The starting design is a 69-residue helical minibinder that lays its first and third helices against a largely helical patch of a thioesterase domain-containing protein from Phascolarctobacterium.

Target sequence: MSTENVSGILFLVQSACLERRFLDDPALSIEQLNCGQIRISFSLTAGIDLDHRGKVRSSVIYRLLESVLQISAVSVGVEAETLNFCCNIVKYTAAEKLYAVCKICHCGRMTLVAEAEVYDENDTLLATVLTTLFVVETIKDIPRKW

Starting binder: QEDFRERIRARFEKLIRKFAEEKGGKDPEAVEELKSMFREIMEEPEEDDELFAELSSRFIKRLRELRRQ

Co-folded model of the target and the binder:
């Protein structure tokens, strides 16, 4: 795959995400976008995203994980719905910015298996998830491998 | 290979159309800004992949900014 082809696919993936409104949250930024391997960031607002102890709310972690899973599915040419969501929150901490990384471990015709992790700005692991997603649509013009 | 440019242009045009349907009545200047950026993408030389990528990146970034408003 030439550099030109990879660059073109990156714009197709981003456009497909925009069409599906997966990038509407202003706090969300794509940091790395590769085939089935995605890193995103989420900028926190203390009065909304932190709990009464000043620590990141678990609902923010779940929302960030859902976002990285949706974007990752598009990066392998599909739109998918979450079938299960086995999340382990391993630490609660204060943070100004979170990072989520996702790897598509298995890209089947009808299902995906994905691993994802959430980190704070100091590379502290906050959460892990292993999930199965059900493919609901193949996205034209985005290949499964690139 | 030339398929990627035309496919990207088609998707950008679709994004502009949807933006105009959703927000064009409230912010017609934003719609015109996106159309102007799209025109630059349509008019760039086919041999300049770096310029096409730069213009496309600017379009995506600006569309996201305008959708936040």
């Amino acid at each position: 795959m030439s550099t030109e082809n990879v660059s073109g696919i990156l714009f197709l993936v981003q456009s497909a995400c925009l069409e599906r409104r997966f990038l509407d949250d202003p706090a969300l930024s794509i940091e790395q976008l590769n085939c089935g391997q995605i890193r995103i960031s989420f900028s926190l607002t203390a009065g909304i995203d932190l709990d009464h102890r000043g620590k990141v709310r678990s609902s923010v972690i779940y929302r960030l994980l859902e976002s990285v899973l949706q974007i990752s599915a598009v990066s392998v040419g599909v739109e998918a719905e979450t079938l299960n969501f086995c999340c382990n929150i391993v630490k609660y901490t204060a943070a100004e910015k979170l990072y989520a990384v996702c790897k598509i471990c298995h890209c089947g015709r009808m299902t995906l298996v994905a691993e994802a992790e959430v980190y704070d700005e100091n590379d502290t692991l906050l959460a892990t998830v292993l999930t199965t997603l059900f493919v609901v649509e193949t996205i034209k013009d985005i290949p499964r491998k690139w | 290979q030339e398929d990627f440019r035309e496919r990207i242009r088609a998707r950008f045009e679709k994004l502009i159309r949807k933006f105009a349907e959703e927000k064009g009545g409230k912010d017609p200047e934003a719609v015109e800004e996106l159309k102007s950026m799209f025109r630059e993408i349509m008019e760039e030389p086919e041999e300049d992949d770096e310029l096409f990528a730069e213009l496309s990146s600017r379009f995506i970034k600006r569309l996201r900014e305008l959708r936040r408003q």

All structures and binding effects here are model predictions, and experiments might show otherwise.

From binder helix 1, F4, I8 and L15 line the target between N5 and E19, while R7 and R11 form salt bridges. From helix 3, I60 rests on target F11, Q14 and L18, and R64 reaches the backbone beyond. Each step alters the parent, meaning the best design so far. Changes always name binder residues.

## Step 1: R11K + D49E + L63I

Binder R11 pairs with target E19 and hydrogen-bonds to the K140 backbone. Binder D49 has no stable partner, and L63 grazes target L18. Do three conservative swaps matter?

Prediction: Together they are expected to hurt, and the parent stays. No reliable binding arrangement emerges, so contacts cannot identify the cause.

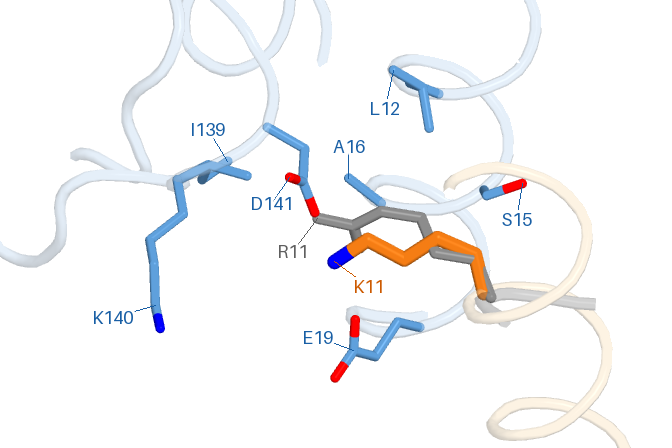
R11K near target E19 and K140, with the old side chain gray, the new one orange and target residues blue. Throughout, dashed lines are the polar contacts of just the one model drawn; the text follows the consensus of the predictions, so the two can differ.

## Step 2: E22Q + I60L

Binder E22 forms a salt bridge with target R21, and binder I60 covers target F11, Q14 and L18. What if one loses its charge and the other changes shape?

Prediction: The pair is predicted to be harmful and is dropped. The bridge disappears, and L60 keeps target Q14 and L18 but misses F11. Either loss could be responsible.

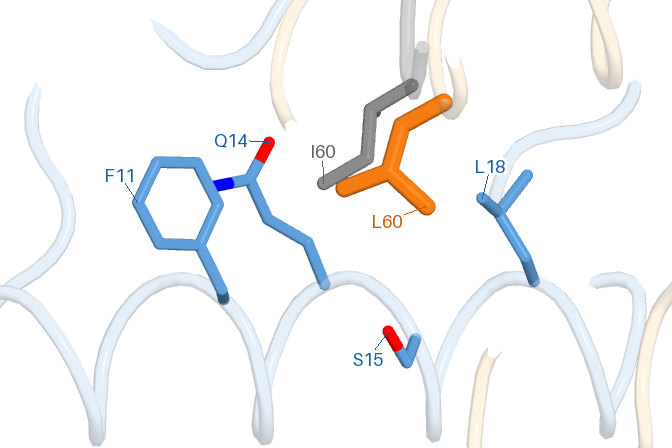
I60L beside target F11, Q14 and L18.

## Step 3: R7M + L15F + A53T

Binder R7 pairs with target D141, L15 lies against target S15, L18 and E19, and A53 meets target F11. How does removing a charge and enlarging two side chains fare?

Prediction: It is expected to hurt badly, leaving the binder's placement uncertain. Crowding at position 15 or 53 is one possibility.

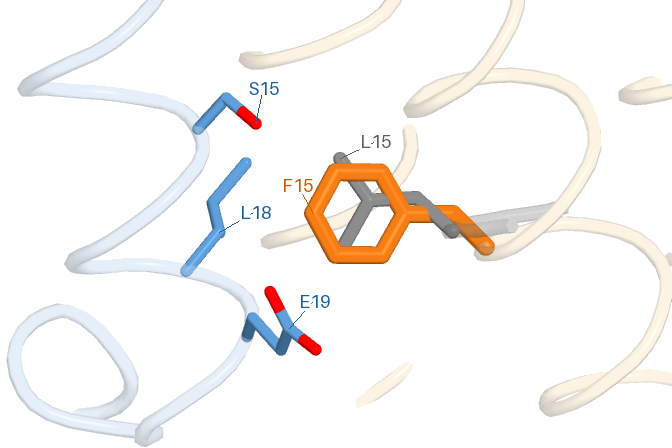
L15F beside target S15, L18 and E19.

## Step 4: Q1S + R7H

The binder's terminal Q1 brushes target N5, while R7 contacts target L12 and bridges to D141. What happens with shorter polar side chains?

Prediction: The changes are predicted to be harmless, without displacing the parent. H7 still touches target L12 and D141 but forms no salt bridge, suggesting that this bridge is dispensable.

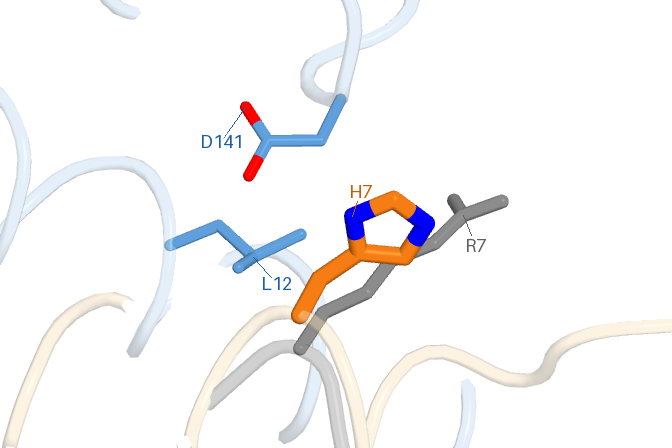
R7H beside target L12 and D141.

## Step 5: L15H + R64F

Binder L15 sits on target S15, L18 and E19, and R64 hydrogen-bonds to the target backbone at L23 and L28. Do rings suit these sites?

Prediction: The pair is predicted to be very harmful, with no dependable fit. Phenylalanine cannot donate arginine's hydrogen bonds, and histidine is more polar than leucine, so both may contribute.

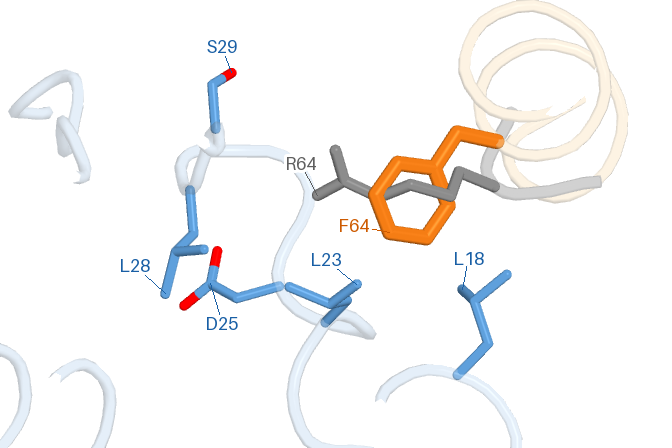
R64F near target L18, L23 and L28.

## Step 6: R7E + D49L + I60S

Binder R7 pairs with target D141, D49 has no regular contact, and I60 covers target F11, Q14 and L18. What follows from rearranging charge and polarity?

Prediction: This is expected to hurt greatly, and the modelled complex is unreliable. Glutamate may repel target D141, while serine probably leaves hydrophobic surface uncovered.

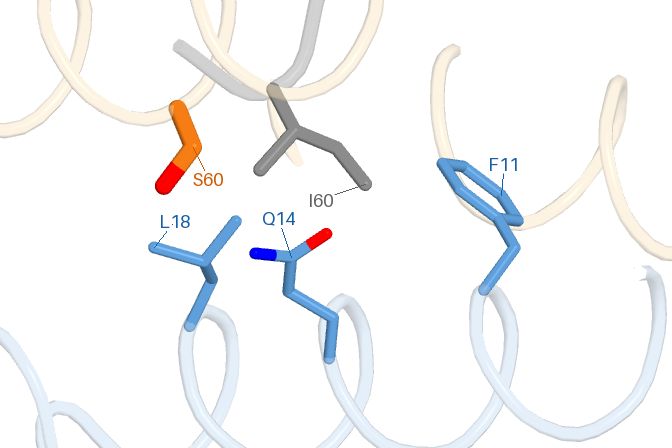
I60S beside target F11, Q14 and L18.

## Step 7: F4L + I8M + S56F

Binder F4 and I8 flank target G8 and L12, and binder S56 meets target F11. Does a different set of hydrophobic shapes serve?

Prediction: The trio is predicted to be harmful, and no clear placement results. Target G8 has no side chain and allows close approach, so shape may matter as much as hydrophobicity.

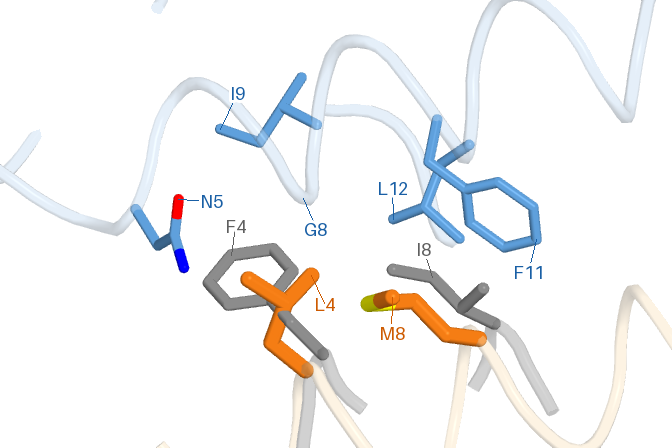
F4L + I8M around target G8, F11 and L12.

## Step 8: I8N + L15K

On binder helix 1, I8 nestles against target G8, F11 and L12, and L15 against target S15, L18 and E19. Can polar residues take over, with lysine near that glutamate?

Prediction: They are expected to hurt severely. The new contacts are uncertain, but lost hydrophobic packing likely outweighs any charge attraction.

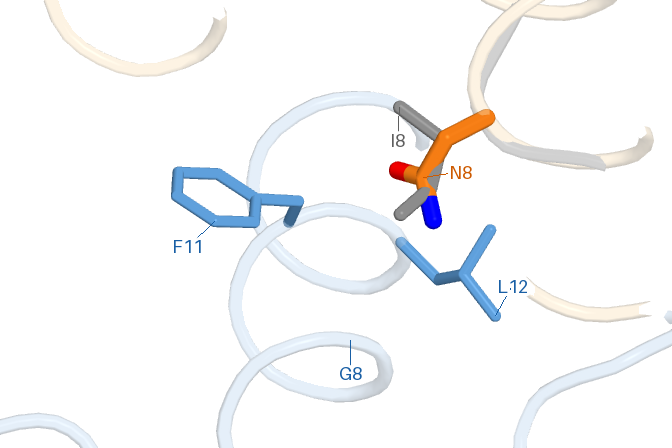
I8N overlaid on the parent's pose, near target G8, F11 and L12.

## Step 9: R11I + D49R + R64F

Binder R11 bridges to target E19, R64 bonds to the target backbone, and D49 lacks a steady partner. What if both arginines go and another appears at 49?

Prediction: The combination is predicted to be very harmful. No trustworthy complex forms in the model, plausibly because isoleucine and phenylalanine cannot supply those polar links.

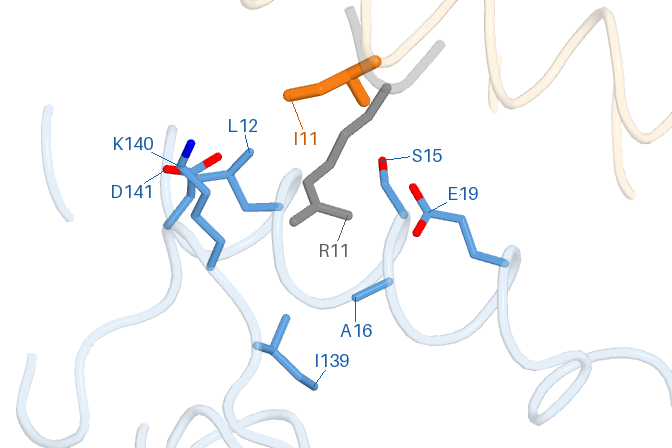
R11I overlaid on the parent's pose, near target S15, E19 and K140.

## Step 10: E46S

Binder E46 lies in a loop, with no lasting target contact. Does serine there make a difference?

Prediction: It is expected to help greatly, and this design becomes the parent. S46 only skims target M1. Elsewhere, binder F4 trades target N5 for T3 and E4, binder R7 gains a bridge to target E4, and binder L15 leaves target L18. Removing a negative charge may let the binder settle differently, though the serine's own contact does not explain the gain.

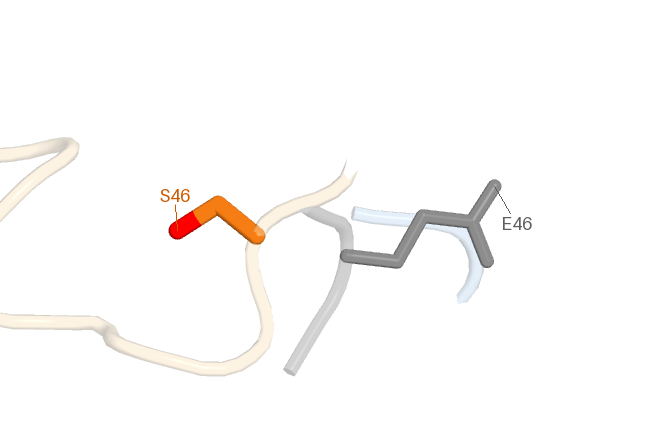
E46S, with the old binder overlaid on the new pose and no target residue near enough to draw.

## Step 11: R11K + P45F

Binder R11 now lies across target F11, L12 and S15, bridging to E19 and D141. The binder's loop residue P45 has no stable contact. How do lysine and phenylalanine compare?

Prediction: The pair is predicted to be helpful and is carried forward. K11 keeps the packing and the bridge to target E19, and F45 grazes target N5. Binder S57 gains a hydrogen bond to target Q14, and L63 settles on target L18. Neither change can claim sole credit, but lysine, also tried in step 1, appears acceptable here.

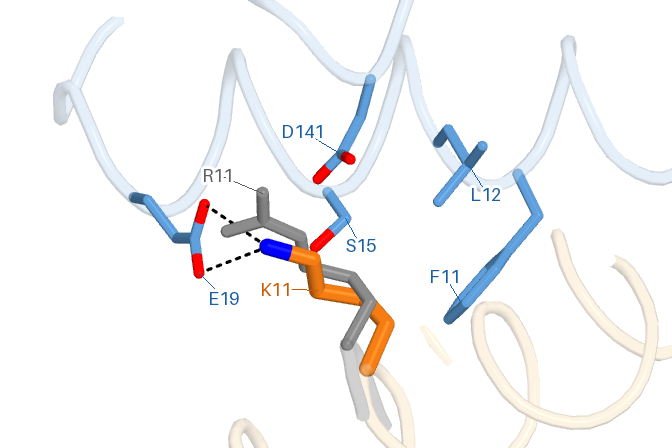
R11K among target F11, L12, E19 and D141.

## Step 12: L15V + D49A + S57T

Binder L15 rests on target F11, D49 brushes target N5 and S7, and S57 bonds to target Q14. What do these modest swaps do?

Prediction: They are expected to hurt badly and are discarded. The fit becomes uncertain, perhaps because valine and threonine branch near the backbone and suit helices poorly.

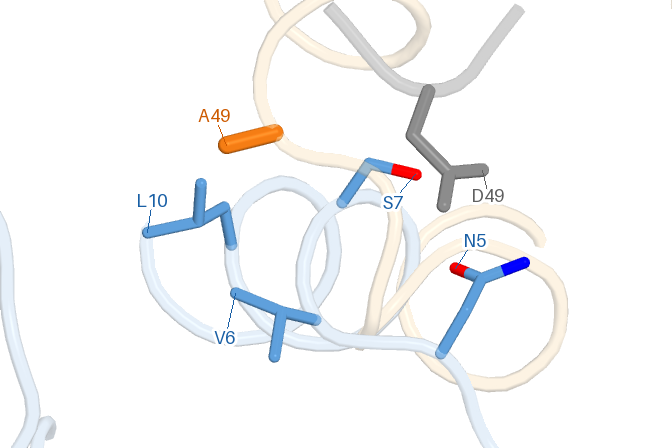
D49A overlaid on the parent's pose, near target N5 and S7.

## Step 13: F52R + L63F + R64M

Along binder helix 3, F52 touches target S7, L63 touches target L18, and R64 bonds to the target backbone at L23, D25 and L28. Can this face be remodelled?

Prediction: These changes are predicted to be very harmful, with no convincing placement. Methionine cannot replace arginine's hydrogen bonds, a likely cost, though the other two may share the blame.

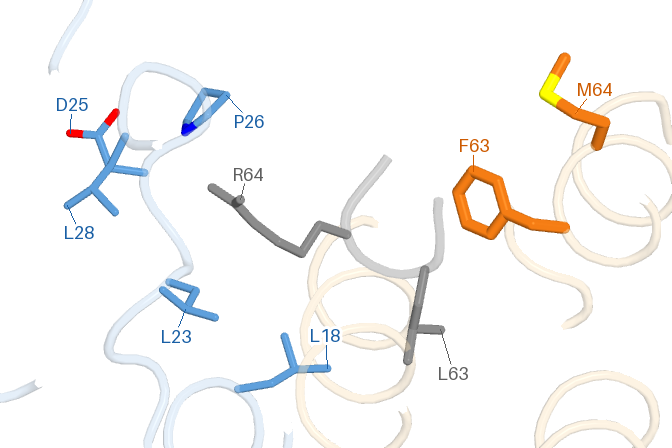
L63F + R64M overlaid on the parent's pose, near target L18, L23 and L28.

## Step 14: L15V

Binder L15 leans on target F11. What does shortening it do with nothing else changed?

Prediction: Valine alone is expected to hurt severely, leaving no reliable arrangement. Leucine's reach or helix preference seems important, and this change could suffice to explain step 12.

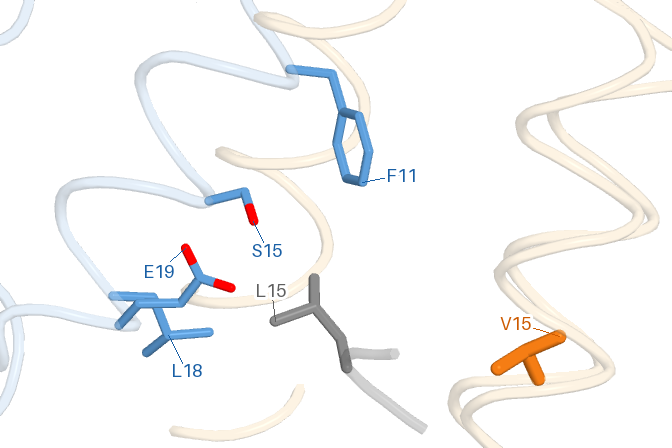
L15V overlaid on the parent's pose, near target F11, S15 and L18.

## Step 15: F38A + D49A + L63V

Binder F38, in helix 2, has no regular target contact. D49 skims target N5 and S7, and L63 meets target L18. What if all three shrink?

Prediction: The set is predicted to be helpful and gives the new parent. A38 stays out of the interface, A49 grazes target S7, and V63 retains target L18. Binder L15 gains target S15 and R67 gains target L18, while contacts with target T3 and E4 fade. A small repositioning may explain the benefit, but no single change is isolated.

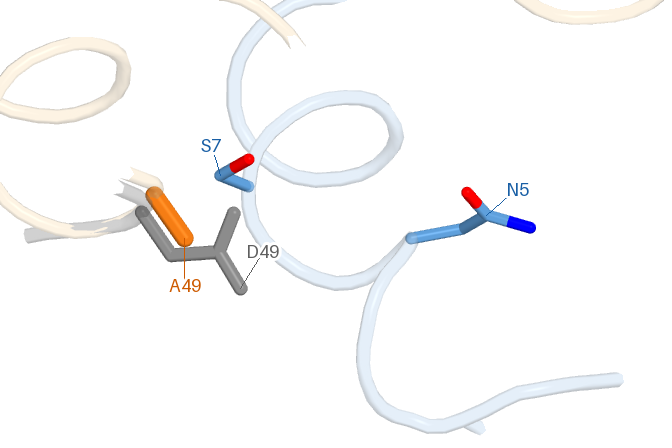
D49A near target N5 and S7.

## Step 16: R7Q + K14E

Binder R7 and K14 form salt bridges with target D141 and E19, respectively. What comes of neutralizing one and reversing the other?

Prediction: This is predicted to be harmless, and the parent stays. Q7 only brushes its target neighbors, and E14 sits near the like-charged target E19. New bridges from binder K11 to target D141 and binder K18 to target E19 probably compensate.

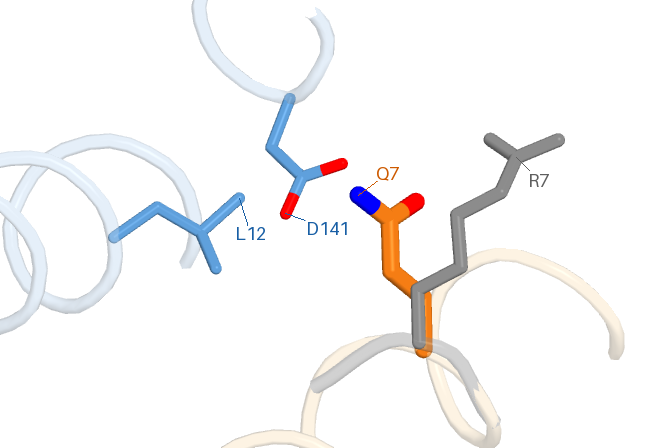
R7Q beside target L12 and D141.

## Step 17: I8V + F52W

Binder I8 fits against target G8, F11 and L12, and F52 against target S7. How does trimming one and enlarging the other play out?

Prediction: The exchange is expected to hurt greatly, and the binder's position is left in doubt. Valine may leave a gap, or tryptophan may crowd the interface.

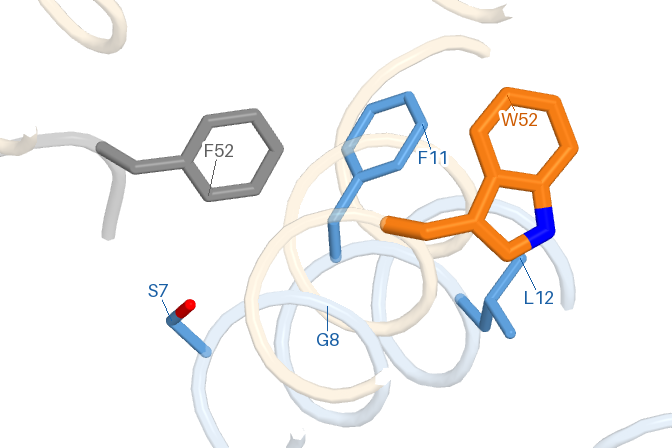
F52W overlaid on the parent's pose, near target S7, G8 and F11.

## Step 18: Q1E + I8Q + K11I

Binder Q1 has no steady partner, I8 covers target G8, F11 and L12, and K11 crosses target F11, L12 and S15 to pair with E19. Can the isoleucine move one helical turn along?

Prediction: The set is predicted to be very harmful and is dropped. E1 remains unengaged, Q8 only skims target G8 and F11, and I11 keeps target F11 and L12 without the salt bridge. Binder F4 also loses target L12, suggesting a looser helix 1 contact.

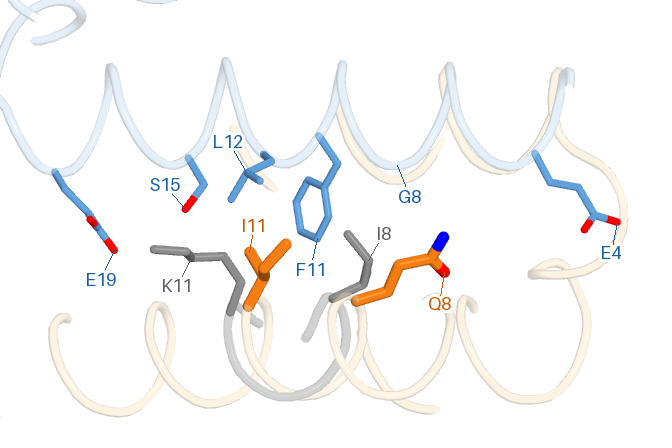
I8Q + K11I near target G8, F11, L12 and E19.

## What the target favors

The best design comes from step 15 and carries R11K + F38A + P45F + E46S + D49A + L63V. It is predicted to bind far better than the start, with a confidently modelled interface.

Final binder: QEDFRERIRAKFEKLIRKFAEEKGGKDPEAVEELKSMAREIMEEFSEDAELFAELSSRFIKRVRELRRQ

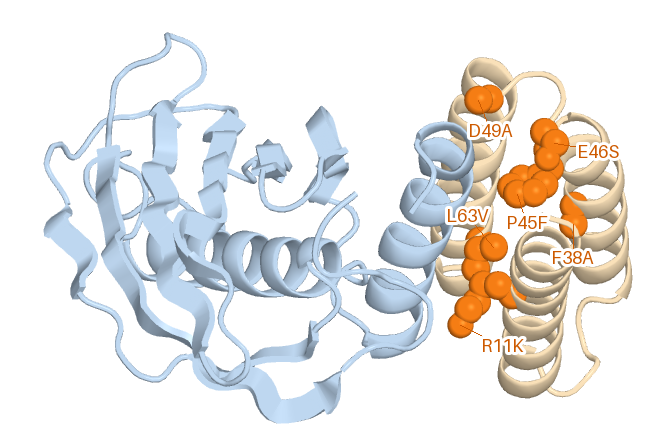
The final complex, with the target pale blue, the binder pale orange and side chains that differ from the start as orange spheres.

The predictions favor closely fitted hydrophobic side chains over target G8, F11, L12 and L18, supplied by binder F4, I8, F12, L15, I60 and V63. Leucine at 15 has the clearest support, since valine alone is very harmful in the model. Every variant replacing I8 or I60 also fares worse, though always alongside other changes.

Around this core, the predictions favor a positive residue at binder position 11 facing target E19, and arginine at 64 to hydrogen-bond with the target backbone. Binder S57 adds a hydrogen bond to target Q14. The salt bridges from binder positions 7 and 14 appear replaceable, and serine is strongly preferred over glutamate at loop position 46 despite scant contact.

The modelled results argue against shortening binder I8 or L15, making the hydrophobic core polar, adding bulk within it, and trading the polar links at 11 and 64 for hydrophobic side chains.